Client: The target is the KH type-2 domain of Treponema pallidum ribosomal protein uS3: IRSMIRSFPECKNADIAEVEIVRHPQRVTVVMHTARPGVVIGAKGVNIEKIGAEVQKRLNKKVQIKVKEIK

The starting antibody Fv is: VH: EVQLVQSGAEVKKPGSSVKVSCKASGGTFSRMGISWVRQAPGQGLEWMGGIMILYDLINYAQKFQGRVTITADESTSTAYMELSSLRSEDTAVYYCARSKDYYDLGADSWGQGTLVTVSS VL: NFMLTQPHSVSESPGKTVTISCTRSSGSITDPPVYWYQQRPGSAPTTVIYRNDKRLSGVPDRFSGSIDSSSNSASLTISGLKTEDEADYYCQSSDSDIMPQVFGGGTKLTVL

Where do they meet?

Consultant: Heavy-chain CDR-H2 lies along target strand residues I65 to V67 and against helix residues P37, I41 and I48. Heavy-chain CDR-H3 covers target K44 and G45 and, like CDR-H1, reaches E49. Numbering is sequential along each chain. All structures and outcomes here are computational predictions, not assay results.

Client: Is heavy-chain L54F expected to keep, gain or lose binding against the parent, the best design so far?

Consultant: Likely to lose a great deal. The leucine only grazes target I65, and the mutant cannot be placed reliably. There may be no room for a ring.

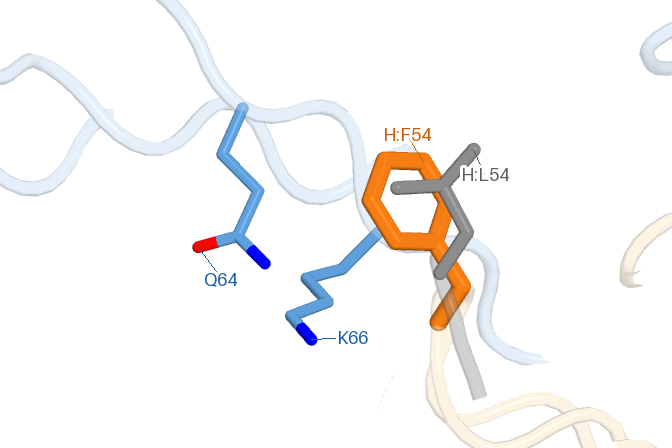
Heavy-chain L54F is shown near target Q64 and K66, with the old side chain gray, the new orange and target residues blue. Each close-up shows one of several predicted models, with close polar atoms joined by dashes; a bond that most other predictions lack is treated as absent in the text.

Client: Does heavy-chain L57G with N59E enhance affinity?

Consultant: No, predicted affinity falls sharply. The leucine rests against target P37 and V67, and the asparagine brushes E69. Glycine could empty that packing site and glutamate could repel E69, but the mutant's pose is too uncertain to tell.

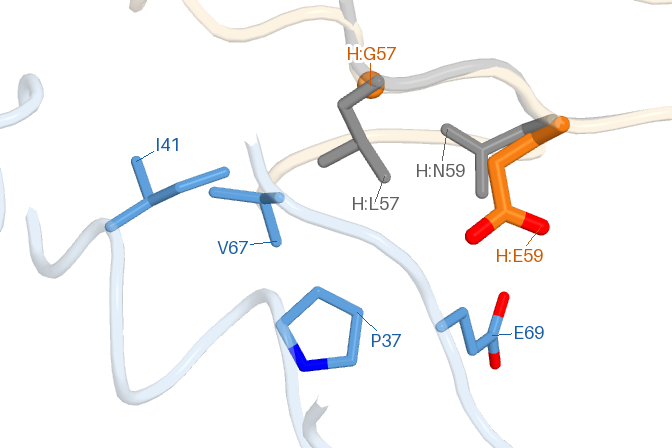
Heavy-chain L57G and N59E are overlaid on the parent's pose, near target P37, I41, V67 and E69.

Client: Do heavy-chain R31K and G33A make a better or worse binder?

Consultant: A worse one, as modelled. Lysine loses arginine's salt bridge to target E49, while position 33 makes no stable contact either way. Heavy-chain Y55 shifts from target I65 to I41, heavy-chain Y102 leaves G45, and heavy-chain D56 gains a bridge to K68. Neither mutation can be blamed alone.

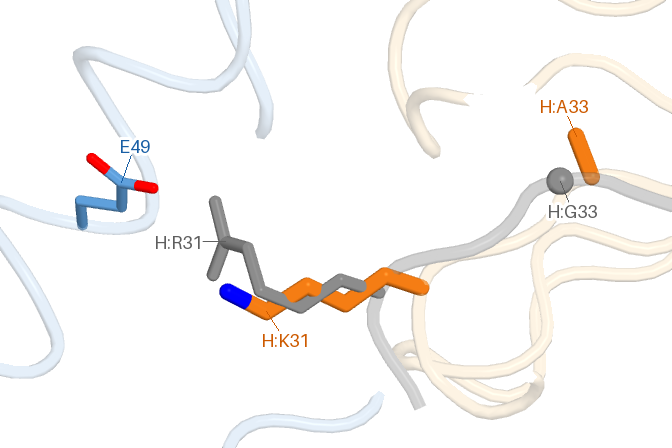
Heavy-chain R31K and G33A are shown with target E49.

Client: Should heavy-chain Y102R keep, gain or lose binding?

Consultant: Likely to keep it, so the parent stays. Arginine replaces tyrosine's contact with target G45 and hydrogen bond to E49 with a salt bridge to E49. Heavy-chain R31 loses its own bridge, suggesting that the arginines compete, and heavy-chain Y55 leaves target I65.

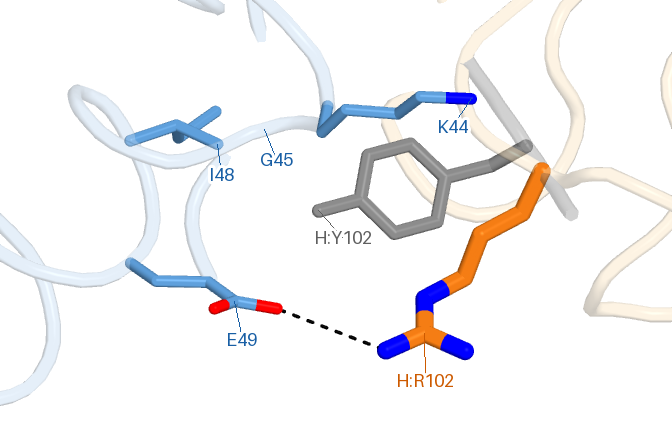
Heavy-chain Y102R is shown with target K44, G45, I48 and E49.

Client: Is affinity enhanced by heavy-chain D56Q with Y103E?

Consultant: No, it is predicted to drop steeply. The aspartate lies against target K66, and the tyrosine against K44 and G45. The mutant has no dependable pose; perhaps glutamate cannot replace the ring's broad surface, even beside a lysine.

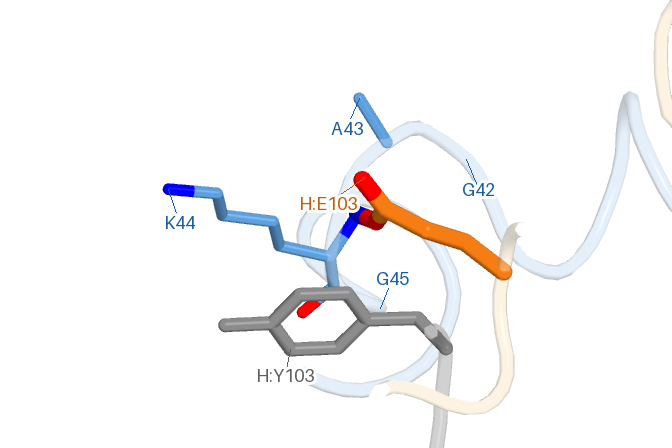
Heavy-chain Y103E is shown with target G42, A43, K44 and G45.

Client: Is the binder better or worse with heavy-chain L57V and Y103E?

Consultant: Far worse in the prediction, again without a reliable pose. Valine may fall short of target P37 and V67. Suspicion falls on the shared Y103E, although neither mutant isolates it.

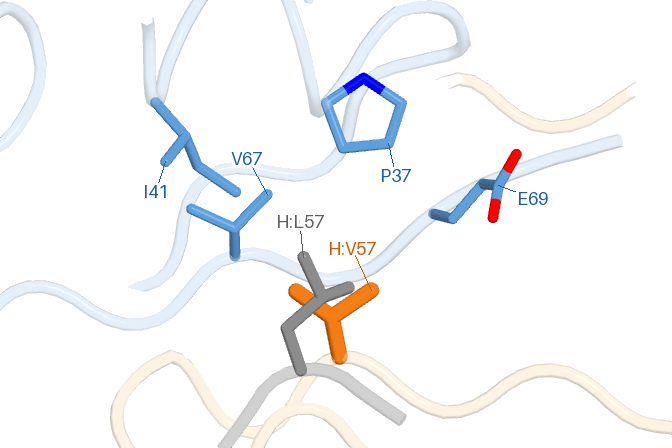
Heavy-chain L57V is shown with target P37, I41, V67 and E69.

Client: Would heavy-chain L57I keep, gain or lose binding?

Consultant: Likely to keep it, leaving the parent unchanged. Isoleucine holds target V67 and trades P37 for I41, apparently an even hydrophobic exchange. Light-chain I98 picks up P37, and heavy-chain D56 bridges to target K68.

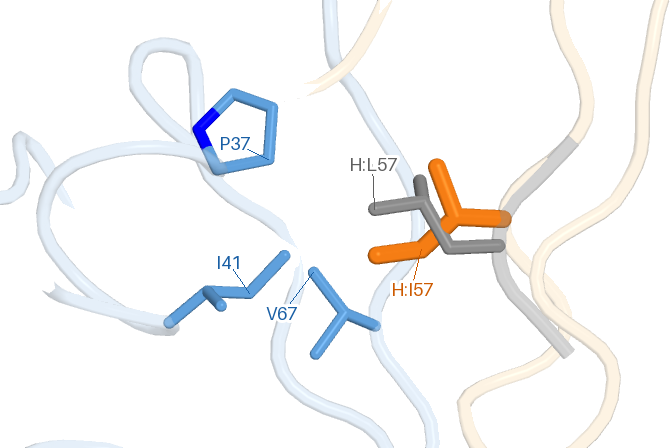
Heavy-chain L57I is shown with target P37, I41 and V67.

Client: Does heavy-chain R31M with light-chain R51N enhance affinity?

Consultant: No, computed affinity is diminished. Methionine cannot form the salt bridge to target E49, which may outweigh removing a positive charge near target K44. The mutant's pose is uncertain, so that is only an inference.

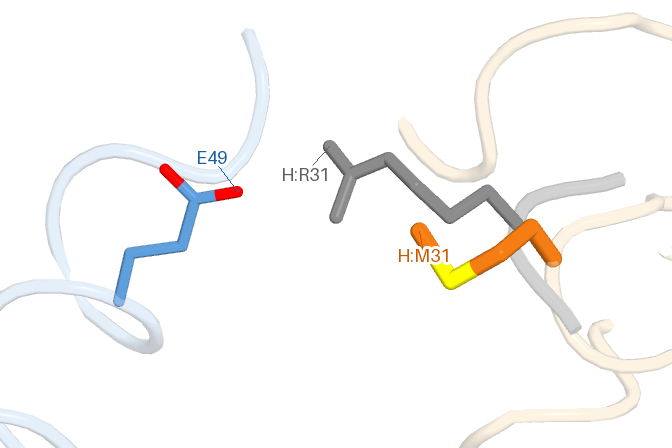
Heavy-chain R31M is shown with target E49.

Client: Does light-chain I98T make a better or worse binder?

Consultant: A far better one by prediction, and it becomes the parent. Isoleucine skims target E69, whereas threonine skims P37 and G38. Such faint contacts do not explain the gain, though a smaller, polar residue may help CDR-L3 settle.

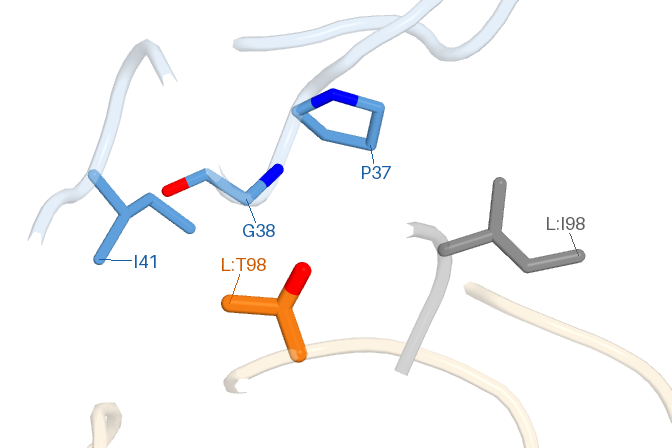
Light-chain I98T is shown near target P37, G38 and I41, with the old binder overlaid on the new pose.

Client: Should heavy-chain L57F with D104S keep, gain or lose binding?

Consultant: Likely to gain, and both carry forward. Phenylalanine keeps target P37 and V67 and adds I41, although heavy-chain Y55 leaves target I65. Position 104 has no lasting contact before or after. The ring plausibly fills the hydrophobic patch better, but either mutation could contribute.

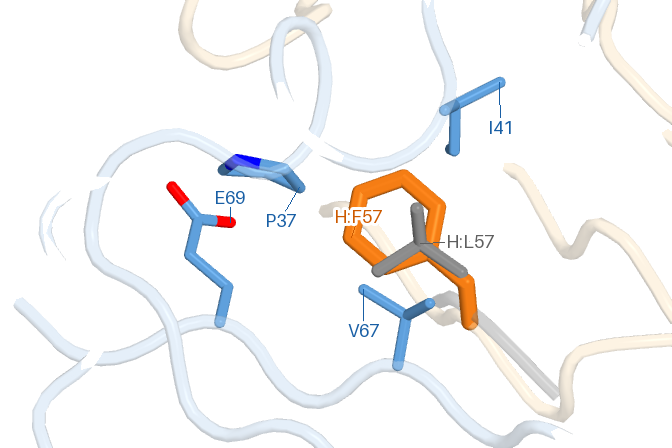
Heavy-chain L57F is shown with target P37, I41, V67 and E69.

Client: Does heavy-chain Y55W with light-chain S96Q enhance affinity?

Consultant: No, predicted affinity is comparable, and neither is kept. Tryptophan retains the contact with target I48 and the backbone hydrogen bond to V67, adding I41. Light-chain position 96 still only brushes target G38 and V39.

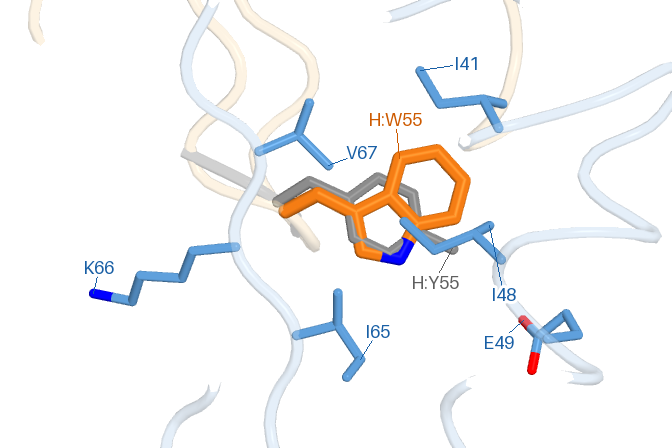
Heavy-chain Y55W is shown with target I41, I48, E49 and I65 to V67.

Client: Is the binder better or worse with heavy-chain D56L and light-chain D97T?

Consultant: Worse, as computed. Heavy-chain position 56 stays against target K66 but loses a salt bridge and a backbone hydrogen bond to K68. Light-chain position 97 keeps its backbone bond to target G38, but its bridge to R36 becomes simple packing. The lost charge pairs probably matter, in unknown shares.

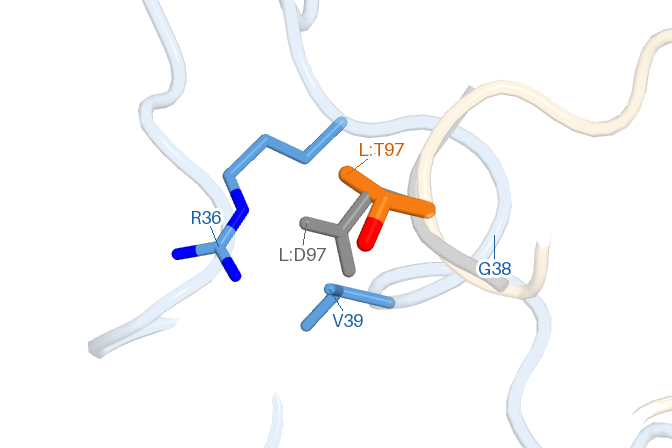
Light-chain D97T is shown with target R36, G38 and V39.

Client: Would heavy-chain M52Q with Y103F keep, gain or lose binding?

Consultant: Likely to lose heavily. Phenylalanine preserves tyrosine's contacts with target K44 and G45, but glutamine scarcely reaches I41, where methionine packs. Light-chain M99 also leaves I41, and heavy-chain N59 loses its hydrogen bond to target E69. A polar amide may suit this patch poorly, though the missing hydroxyl could also count.

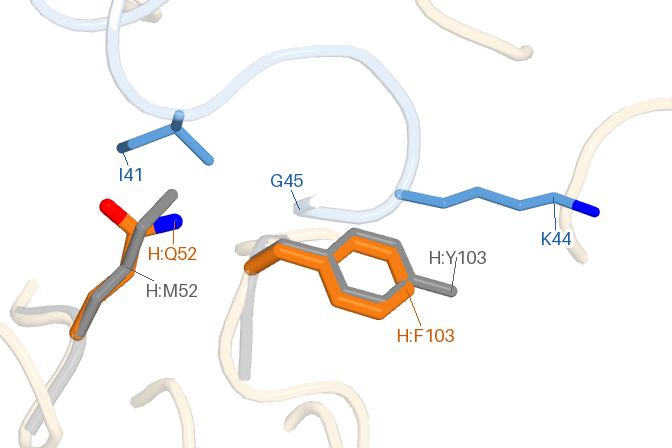
Heavy-chain Y103F and M52Q are shown with target I41, K44 and G45.

Client: Is affinity enhanced by heavy-chain M52L with light-chain K54E?

Consultant: Yes, predicted affinity is enhanced, and both join the parent. Leucine touches target I41 less than methionine does, and light-chain position 54 makes no stable contact either way, so contacts do not explain it. Glutamine also loosens that I41 contact, hinting that hydrophobic character matters more than closeness.

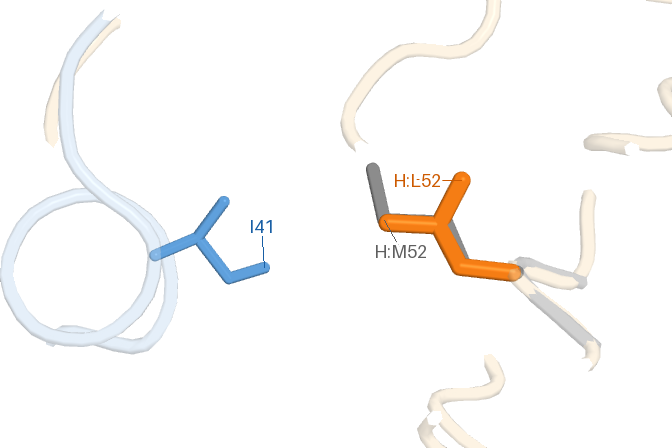
Heavy-chain M52L is shown with target I41.

Client: Does heavy-chain Y102L make a better or worse binder?

Consultant: A worse one, as modelled. Tyrosine lies against target E49 and hydrogen-bonds to it, while leucine holds no contact. Given arginine's comparable showing, this position seems to need a polar partner for E49.

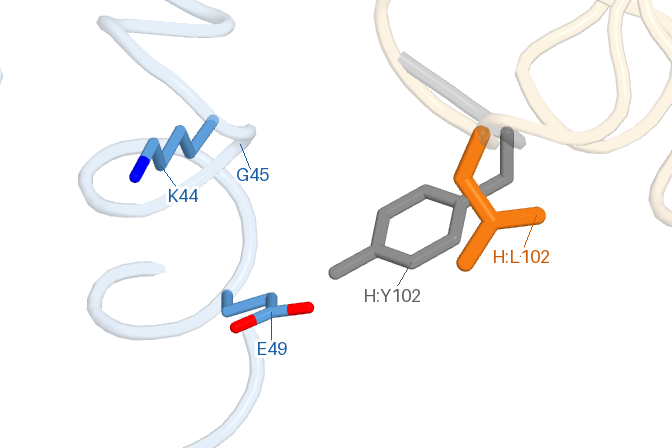
Heavy-chain Y102L is shown with target K44, G45 and E49.

Client: Should light-chain R51E keep, gain or lose binding?

Consultant: Likely to keep it, so the parent stands. A like-charge pairing with target K44 becomes a salt bridge, but surrounding water may blunt both interactions.

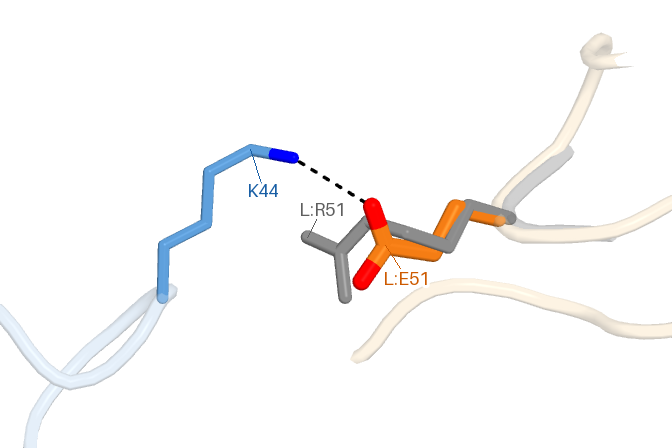
Light-chain R51E is shown with target K44.

Client: Does heavy-chain R31K with light-chain S94A enhance affinity?

Consultant: No, expected affinity is comparable, and neither is adopted. Neither position holds the target before or after. In this parent heavy-chain R31 already lacks its bridge to target E49, so lysine may have little to lose.

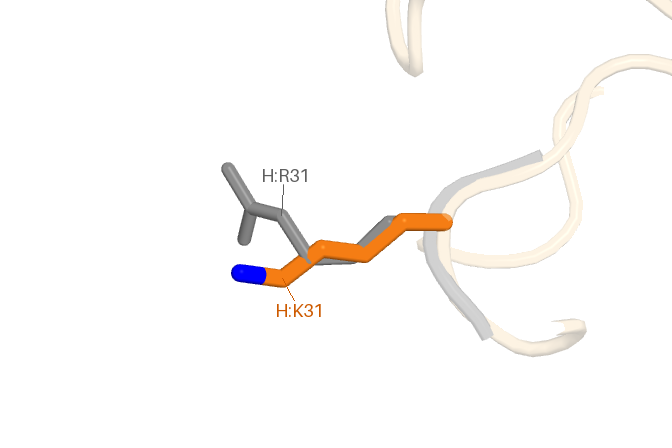
Heavy-chain R31K is shown with no target residue close enough to draw.

Client: Which design ranks best overall?

Consultant: The one carrying heavy-chain M52L, L57F and D104S with light-chain K54E and I98T. It has a confidently modelled interface and is predicted to bind far better than the start: VH: EVQLVQSGAEVKKPGSSVKVSCKASGGTFSRMGISWVRQAPGQGLEWMGGILILYDFINYAQKFQGRVTITADESTSTAYMELSSLRSEDTAVYYCARSKDYYSLGADSWGQGTLVTVSS VL: NFMLTQPHSVSESPGKTVTISCTRSSGSITDPPVYWYQQRPGSAPTTVIYRNDERLSGVPDRFSGSIDSSSNSASLTISGLKTEDEADYYCQSSDSDTMPQVFGGGTKLTVL

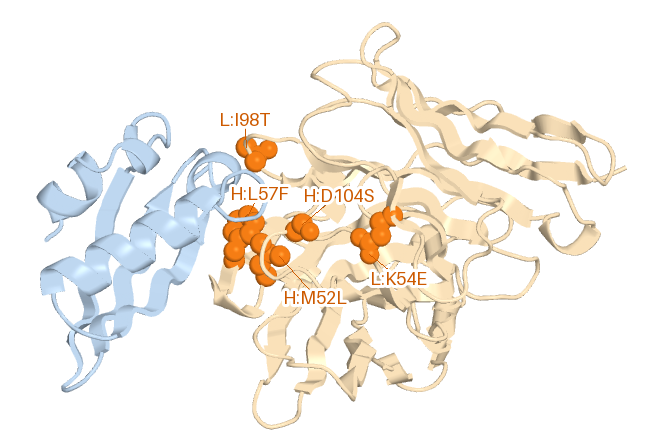
The whole complex is shown with the target pale blue, the binder pale orange and side chains that differ from the start as orange spheres.

Client: What does this target want from a binder?

Consultant: The predictions favor a hydrophobic center: heavy-chain F57 over target P37, I41 and V67, light-chain M99 against G38 and I41, and an aromatic at heavy-chain 55 against I48, its backbone bonded to V67. A ring at heavy-chain 103 covers target K44 and G45.

Around that center, they favor aspartates at heavy-chain 56 and light-chain 97 for target K68 and R36, and hydrogen-bond donors at heavy-chain 102 and 59 for target E49 and E69. At the edge, they prefer threonine to isoleucine at light-chain 98.

They disfavor phenylalanine at heavy-chain 54 and leucine at heavy-chain 102. Paired mutations also argue, less directly, against glutamine at heavy-chain 52, small residues at heavy-chain 57 and glutamate at heavy-chain 103. An added salt bridge alone need not improve predicted binding.